The binder covers a surface where a helix, rich in valine and isoleucine, lies beside strands and loops bearing several lysines. This surface belongs to a DUF2969 domain-containing protein from Clostridium celatum, and the binder is a nanobody.

Target sequence: MAVTKTFETKALSIEVETDTDNDGNPIYSKKTIGKVKENADPEKIGAVVTVIEDVLDKDTRYFYLTEVSKLQQN

Starting nanobody: QVQLQESGGGLVQAGGSLRLSCKASGISEDIDFTTWYRQAPGKERELVALILKTGGGGTVDSVKGRFTISRDNVQNTVYLEMNNLKPEDTAVYYCNALDLADFEDYWGQGTQVTVSS

Computed backbone of the complex, before any changes:
Amino acid sequence: MAVTKTFETKALSIEVETDTDNDGNPIYSKKTIGKVKENADPEKIGAVVTVIEDVLDKDTRYFYLTEVSKLQQN
Amino acid sequence: QVQLQESGGGLVQAGGSLRLSCKASGISEDIDFTTWYRQAPGKERELVALILKTGGGGTVDSVKGRFTISRDNVQNTVYLEMNNLKPEDTAVYYCNALDLADFEDYWGQGTQVTVSS
């Protein structure tokens, strides 16, 4: 019953406005920017986010780090 | 190692257009996003435009509506189309490429854009 968790990927994503609902409210979609290392420096990630926010003219909301890991039974 | 080469600069009259190219070569790689900067004499280098490998990009407010950034993934080339050019757009334009995996960025040598009044 032992389970091993093995890191596979970590991705940086941003929510960007892609549509509006019937009431005119924005609908956001998650867009992957790229992959980072498991131990990527949060300050370097923050610097990248700042540049993207400053230039990317679409309404943006949250940035995400999404980690995917394999689970294996031993 | 990524190598970047800018091209397409030159002398143009105010109101004219130029298309800059930033071609990546040397190492086959996935650059996650490319940024254009410019530096006028006696001024600090300033951000102009950004394009993501996964699509989407933008320009800073001062060039909004006049500059357009695009990407050709087959050619590994990013373009900056500059329309309705003004003398204040005169600068050396640099492209920067970033690989998020190791946060390594790479710079081209720059291309001069001169807009005469």

All structures, and all verdicts on whether binding strengthens, weakens or holds, are computed rather than measured. Each candidate carries replacements in the reference, the best nanobody so far. Numbering is sequential along each chain and follows no antibody scheme.

## Candidate 1

Versus the starting reference, G to D at position 58, L to I at 98 and L to P at 100 are predicted to bind far worse. In CDR3, L100 originally rests against target I33, G34 and V48, while L98 and CDR2's G58 make only glancing contact. Proline may distort the loop, but no reliable complex emerges to show this.

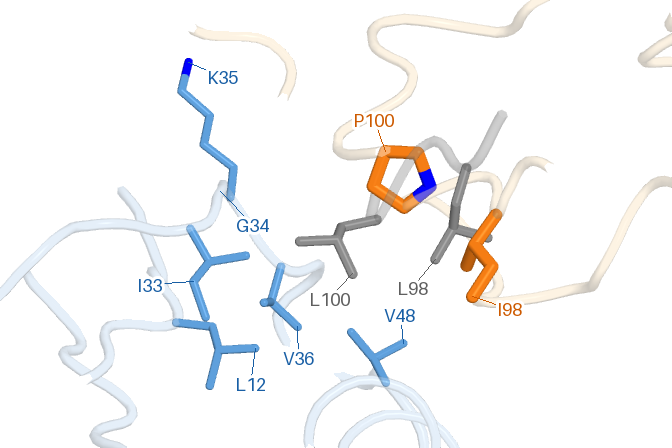
L to P at 100 and L to I at 98 near target I33, G34 and V48, with old side chains gray, new ones orange and target residues blue. Only one of the repeated predictions is pictured each time, with dashes for its possible hydrogen bonds; a bond that most other predictions lack is treated as absent in the text.

## Candidate 2

L to M at position 52 and G to V at 58 give a large predicted loss of affinity. In the reference, both CDR2 residues only graze the target, L52 at K31, I33 and I52, and G58 at V55 and L56. The candidate cannot be placed confidently, and such light contacts do not explain why.

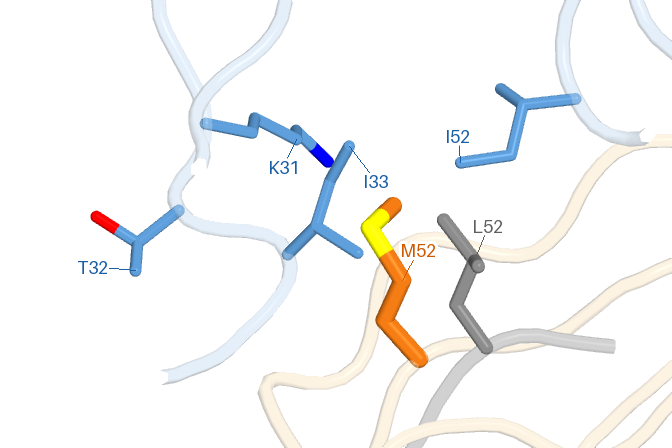
L to M at 52 near target K31, I33 and I52.

## Candidate 3

Once G to F at position 57 and F to Y at 103 are in the sequence, affinity is expected to be lower. F57 gains a backbone hydrogen bond with target D57. Y103 bonds to the backbone of target K44 but loses the phenylalanine's packing on A40 and I45, suggesting that a hydroxyl suits this patch poorly.

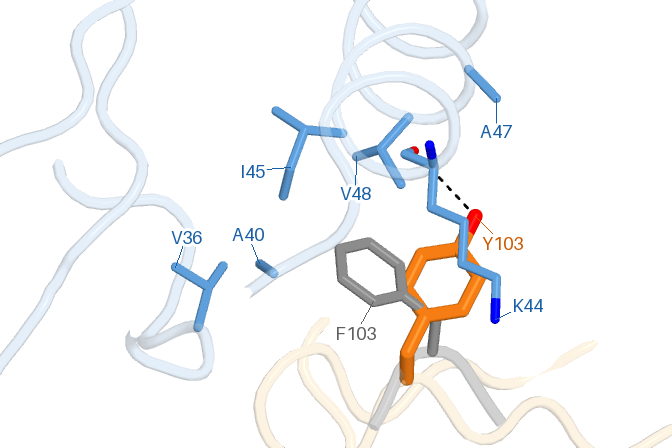
F to Y at 103 near target A40, K44, I45 and V48.

## Candidate 4

Against the reference, D to L at position 32 and A to D at 101 are modelled to bind far worse. D32 in CDR1 originally skirts target I33 to K35, and A101 skirts K35 to K37. Aspartate might seem suited to these lysines, yet no dependable pose results, and the cause is unresolved.

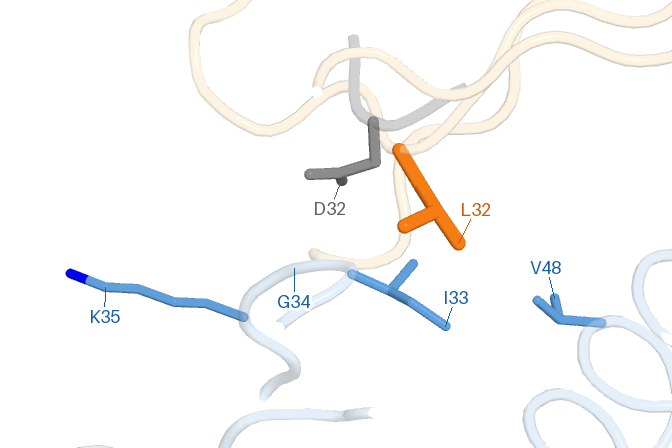
D to L at 32 near target I33, G34 and K35.

## Candidate 5

L to I at position 100 and A to F at 101 give a predicted affinity gain, making this the reference. I100 keeps leucine's contacts and adds target L12 and V36. F101 lies along target K35, V36 and K37 and forms a backbone hydrogen bond with K35. Both plausibly bury more nonpolar surface, although F103 leaves target A40.

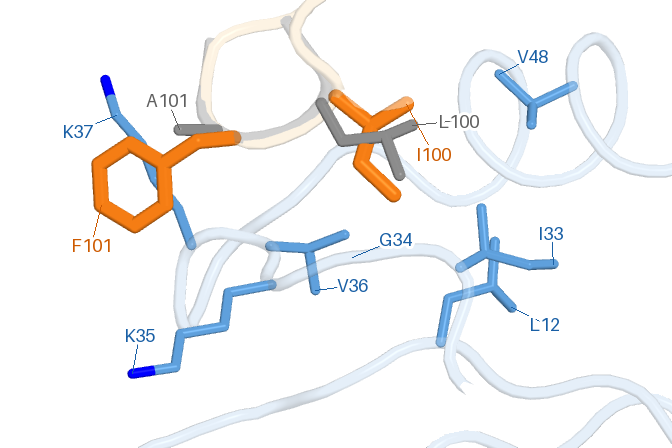
L to I at 100 and A to F at 101 near target L12 and I33 to K37.

## Candidate 6

With L to V at position 50 and G to V at 58 in place, expected affinity is much lower. L50 in CDR2 previously meets target I52 and V55, whereas the candidate has no trustworthy pose. Valine may be too short at 50, too bulky at 58, or both.

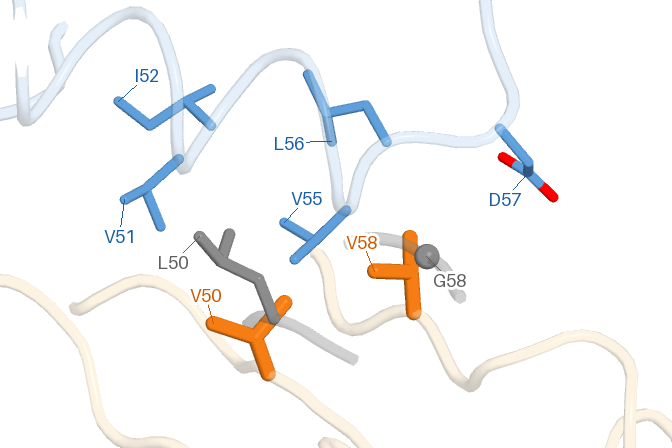
L to V at 50 and G to V at 58 near target I52, V55 and L56.

## Candidate 7

Versus the reference, F to Y at position 33 and L to M at 98 are predicted to bind better, and both are carried forward. Y33 retains target V48 and also reaches I52, while M98 makes no lasting contact. T54 gains a hydrogen bond to target K31, and F103 recovers target A40. Fuller coverage of the helix may help, though neither replacement is tested alone.

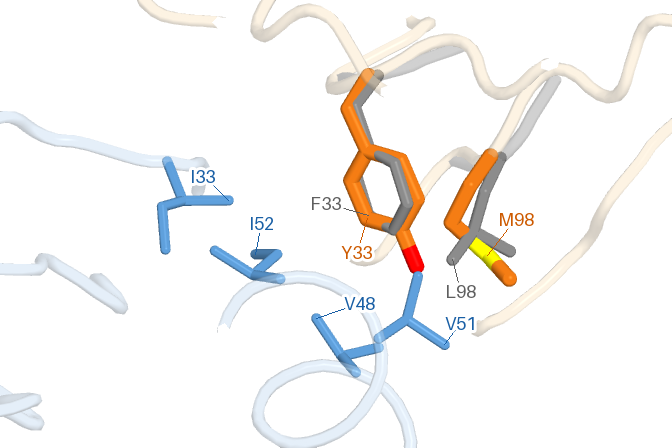
F to Y at 33 and L to M at 98 near target V48 and I52.

## Candidate 8

G to Q at position 56 and I to F at 100 leave predicted affinity about level, so the reference stands. Q56 reaches target V16, and F100 keeps isoleucine's partners except V36. T54 loses its hydrogen bonds to target K31 and T32, perhaps offsetting new packing elsewhere.

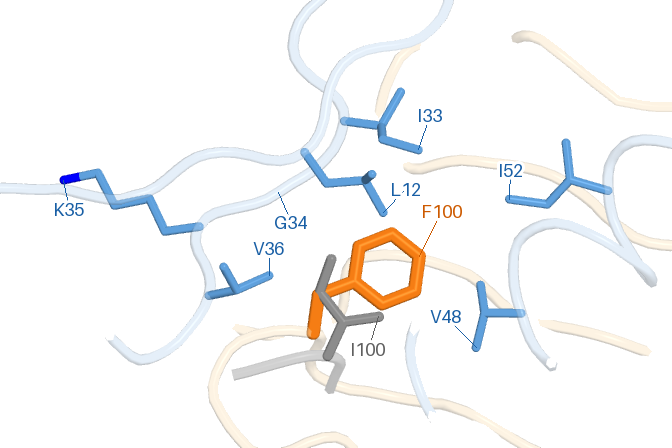
I to F at 100 near target L12, I33, V36 and V48.

## Candidate 9

Once I to T at position 100 and F to L at 103 are present, affinity is expected to be roughly unchanged, and neither is kept. T100 trades nonpolar packing for a hydrogen bond to the backbone of target K35, while L103 retains only target K44. That bond, with new packing by binder D32 and L52, may compensate.

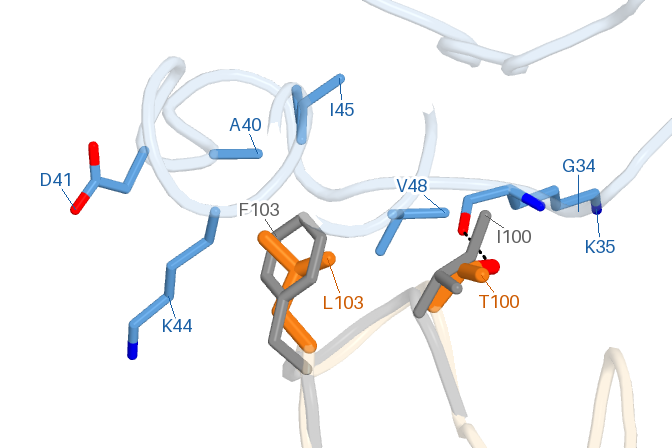
I to T at 100 and F to L at 103 near target K35, K44 and V48.

## Candidate 10

Against the reference, D to N at position 32 and F to Y at 101 are modelled to bind about equally well and are not adopted. N32 rests on target I33 and bonds to its backbone, while T54 loses its bond to target K31. Y101 reproduces phenylalanine's contacts, so its hydroxyl appears to add little.

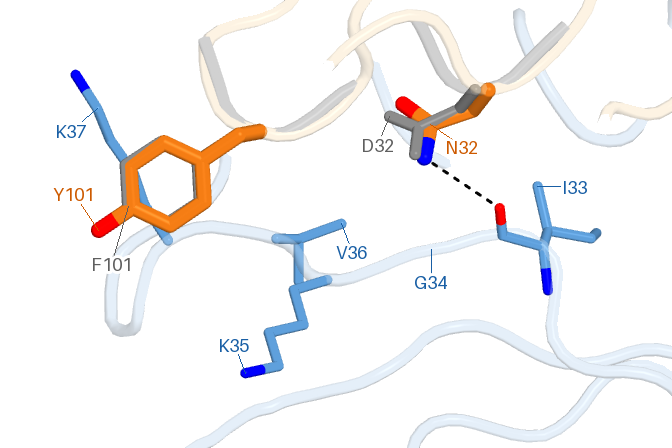
D to N at 32 and F to Y at 101 near target I33 to K37.

## Candidate 11

D to S at position 32, T to M at 54 and G to A at 56 give approximate parity in predicted affinity, leaving the reference in place. S32 meets target I33, and A56 remains peripheral. M54 exchanges threonine's hydrogen bonds for packing on target K31, so added packing may balance lost polar contacts.

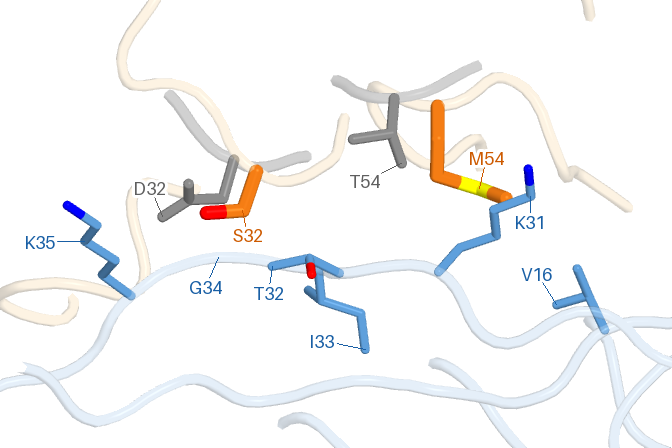
T to M at 54 and D to S at 32 near target K31, T32 and I33.

## Candidate 12

With D to Y at position 32, Y to Q at 33 and L to S at 50, expected affinity falls. Y32 finds no stable partner, Q33 only brushes the helix, and S50 keeps target V55 but loses V51 and I52. Smaller polar side chains probably cover this hydrophobic face poorly.

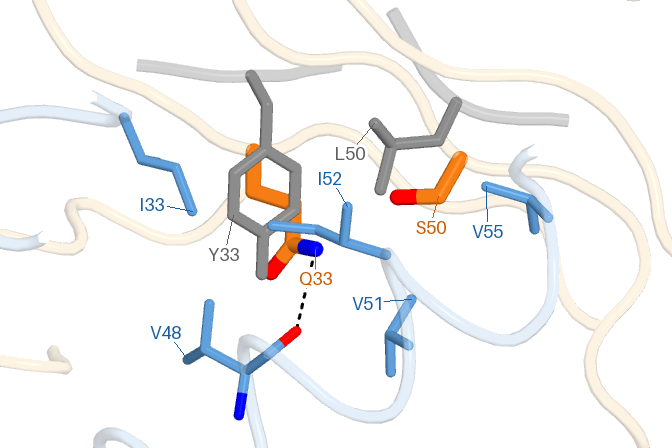
Y to Q at 33 and L to S at 50 near target V48, V51, I52 and V55.

## Candidate 13

Versus the reference, L to S at position 52 and F to K at 103 are predicted to bind far worse. No credible complex is obtained. F103 normally covers target A40, K44, I45 and V48, where lysine would bring positive charge beside K44 and nonpolar groups. Shortening L52 may also contribute.

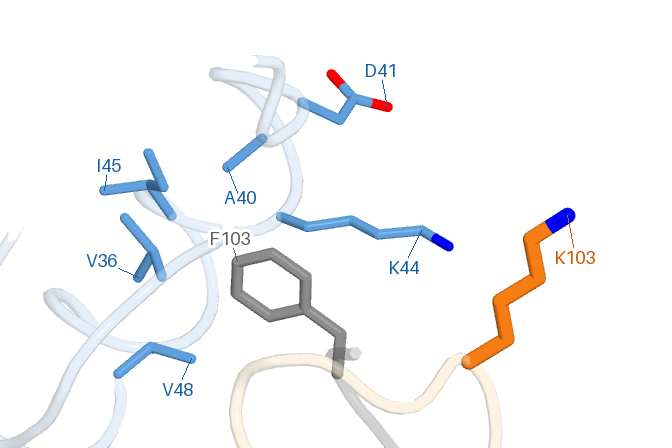
F to K at 103, laid onto the earlier design's pose, near target A40, K44, I45 and V48.

## Candidate 14

D to N at position 32, G to D at 56 and D to Y at 102 give a predicted affinity gain and become part of the reference. D56 forms salt bridges with target K31 and K58, Y102 lies against target K37, and N32 bonds to the backbone of target I33. Binder T54 and F101 lose hydrogen bonds, while G57 gains one and L52 packs more fully. Since N32 also appears in a neutral candidate, D56 and Y102 are the likelier contributors.

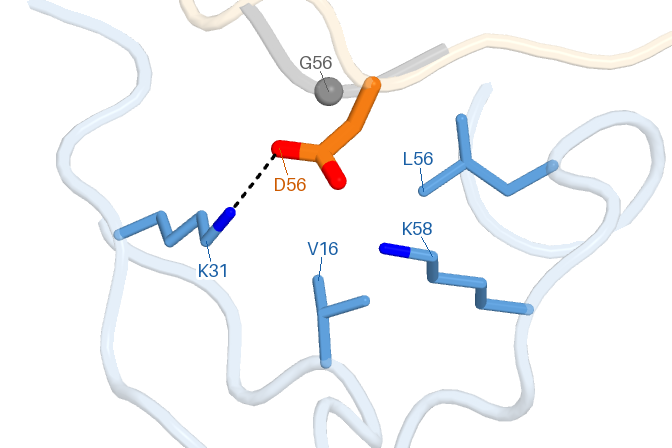
G to D at 56 near target K31 and K58.

## Candidate 15

Once G to S at position 58 and I to L at 100 are introduced, affinity is expected to be lower. L100 loses target L12, G34 and V36. S58 presses on target V55 and L56, possibly shifting CDR2, which loses its salt bridge to target K58 and its hydrogen bonds to D57.

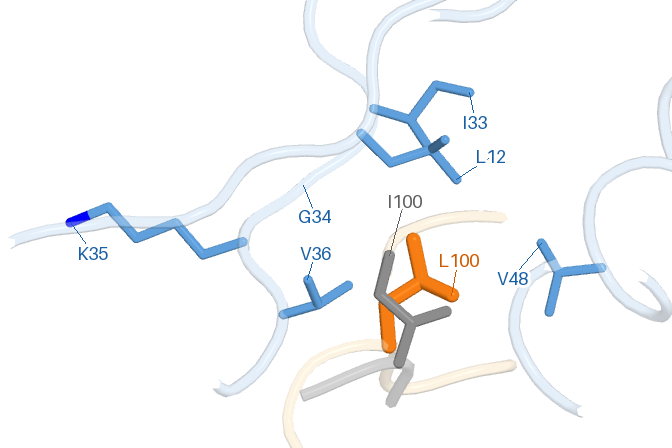
I to L at 100 near target L12, I33, V36 and V48.

## Candidate 16

Against the reference, L to Y at position 50 and F to L at 101 are modelled to bind far worse. Tyrosine may crowd target V51, I52 and V55, and leucine may cover target K35 to K37 less well than a ring. Without a reliable pose, both explanations remain conjecture.

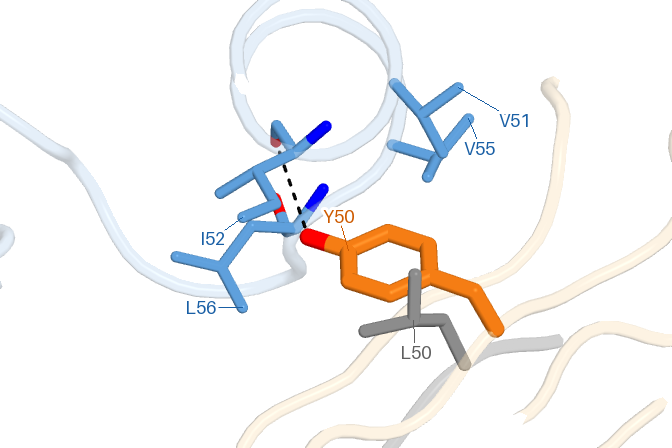
L to Y at 50 near target V51, I52 and V55.

## What the predictions favor

Candidate 14 is the best design overall, with predicted binding far better than the start's. It carries N32, Y33, D56, M98, I100, F101 and Y102.

Final nanobody: QVQLQESGGGLVQAGGSLRLSCKASGISEDINYTTWYRQAPGKERELVALILKTGDGGTVDSVKGRFTISRDNVQNTVYLEMNNLKPEDTAVYYCNAMDIFYFEDYWGQGTQVTVSS

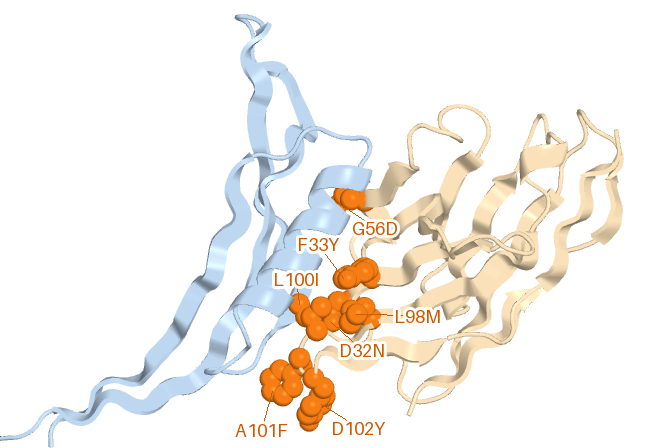
The final complex, with the target pale blue, the binder pale orange and side chains that differ from the start as orange spheres.

The predictions favor hydrophobic coverage of the target helix from I45 to V55, supplied by binder Y33, L47, L50 and F103. Along target I33 to K37, they favor isoleucine at binder position 100 and aromatic rings at 101 and 102, although phenylalanine or threonine at 100 and leucine at 103 appear tolerated. At the polar rim they favor complementary partners: binder D56 for target K31 and K58, binder K64 for target D57, and binder N32 for the backbone of target I33.

Because replacements always come in groups, these preferences are inferences. With that caution, the predictions favor keeping binder L50, L52 and G58, since every candidate altering them fares worse, and avoiding bulky residues at 32, proline at 100, charge at 101 or 103, and loss of the ring at 33.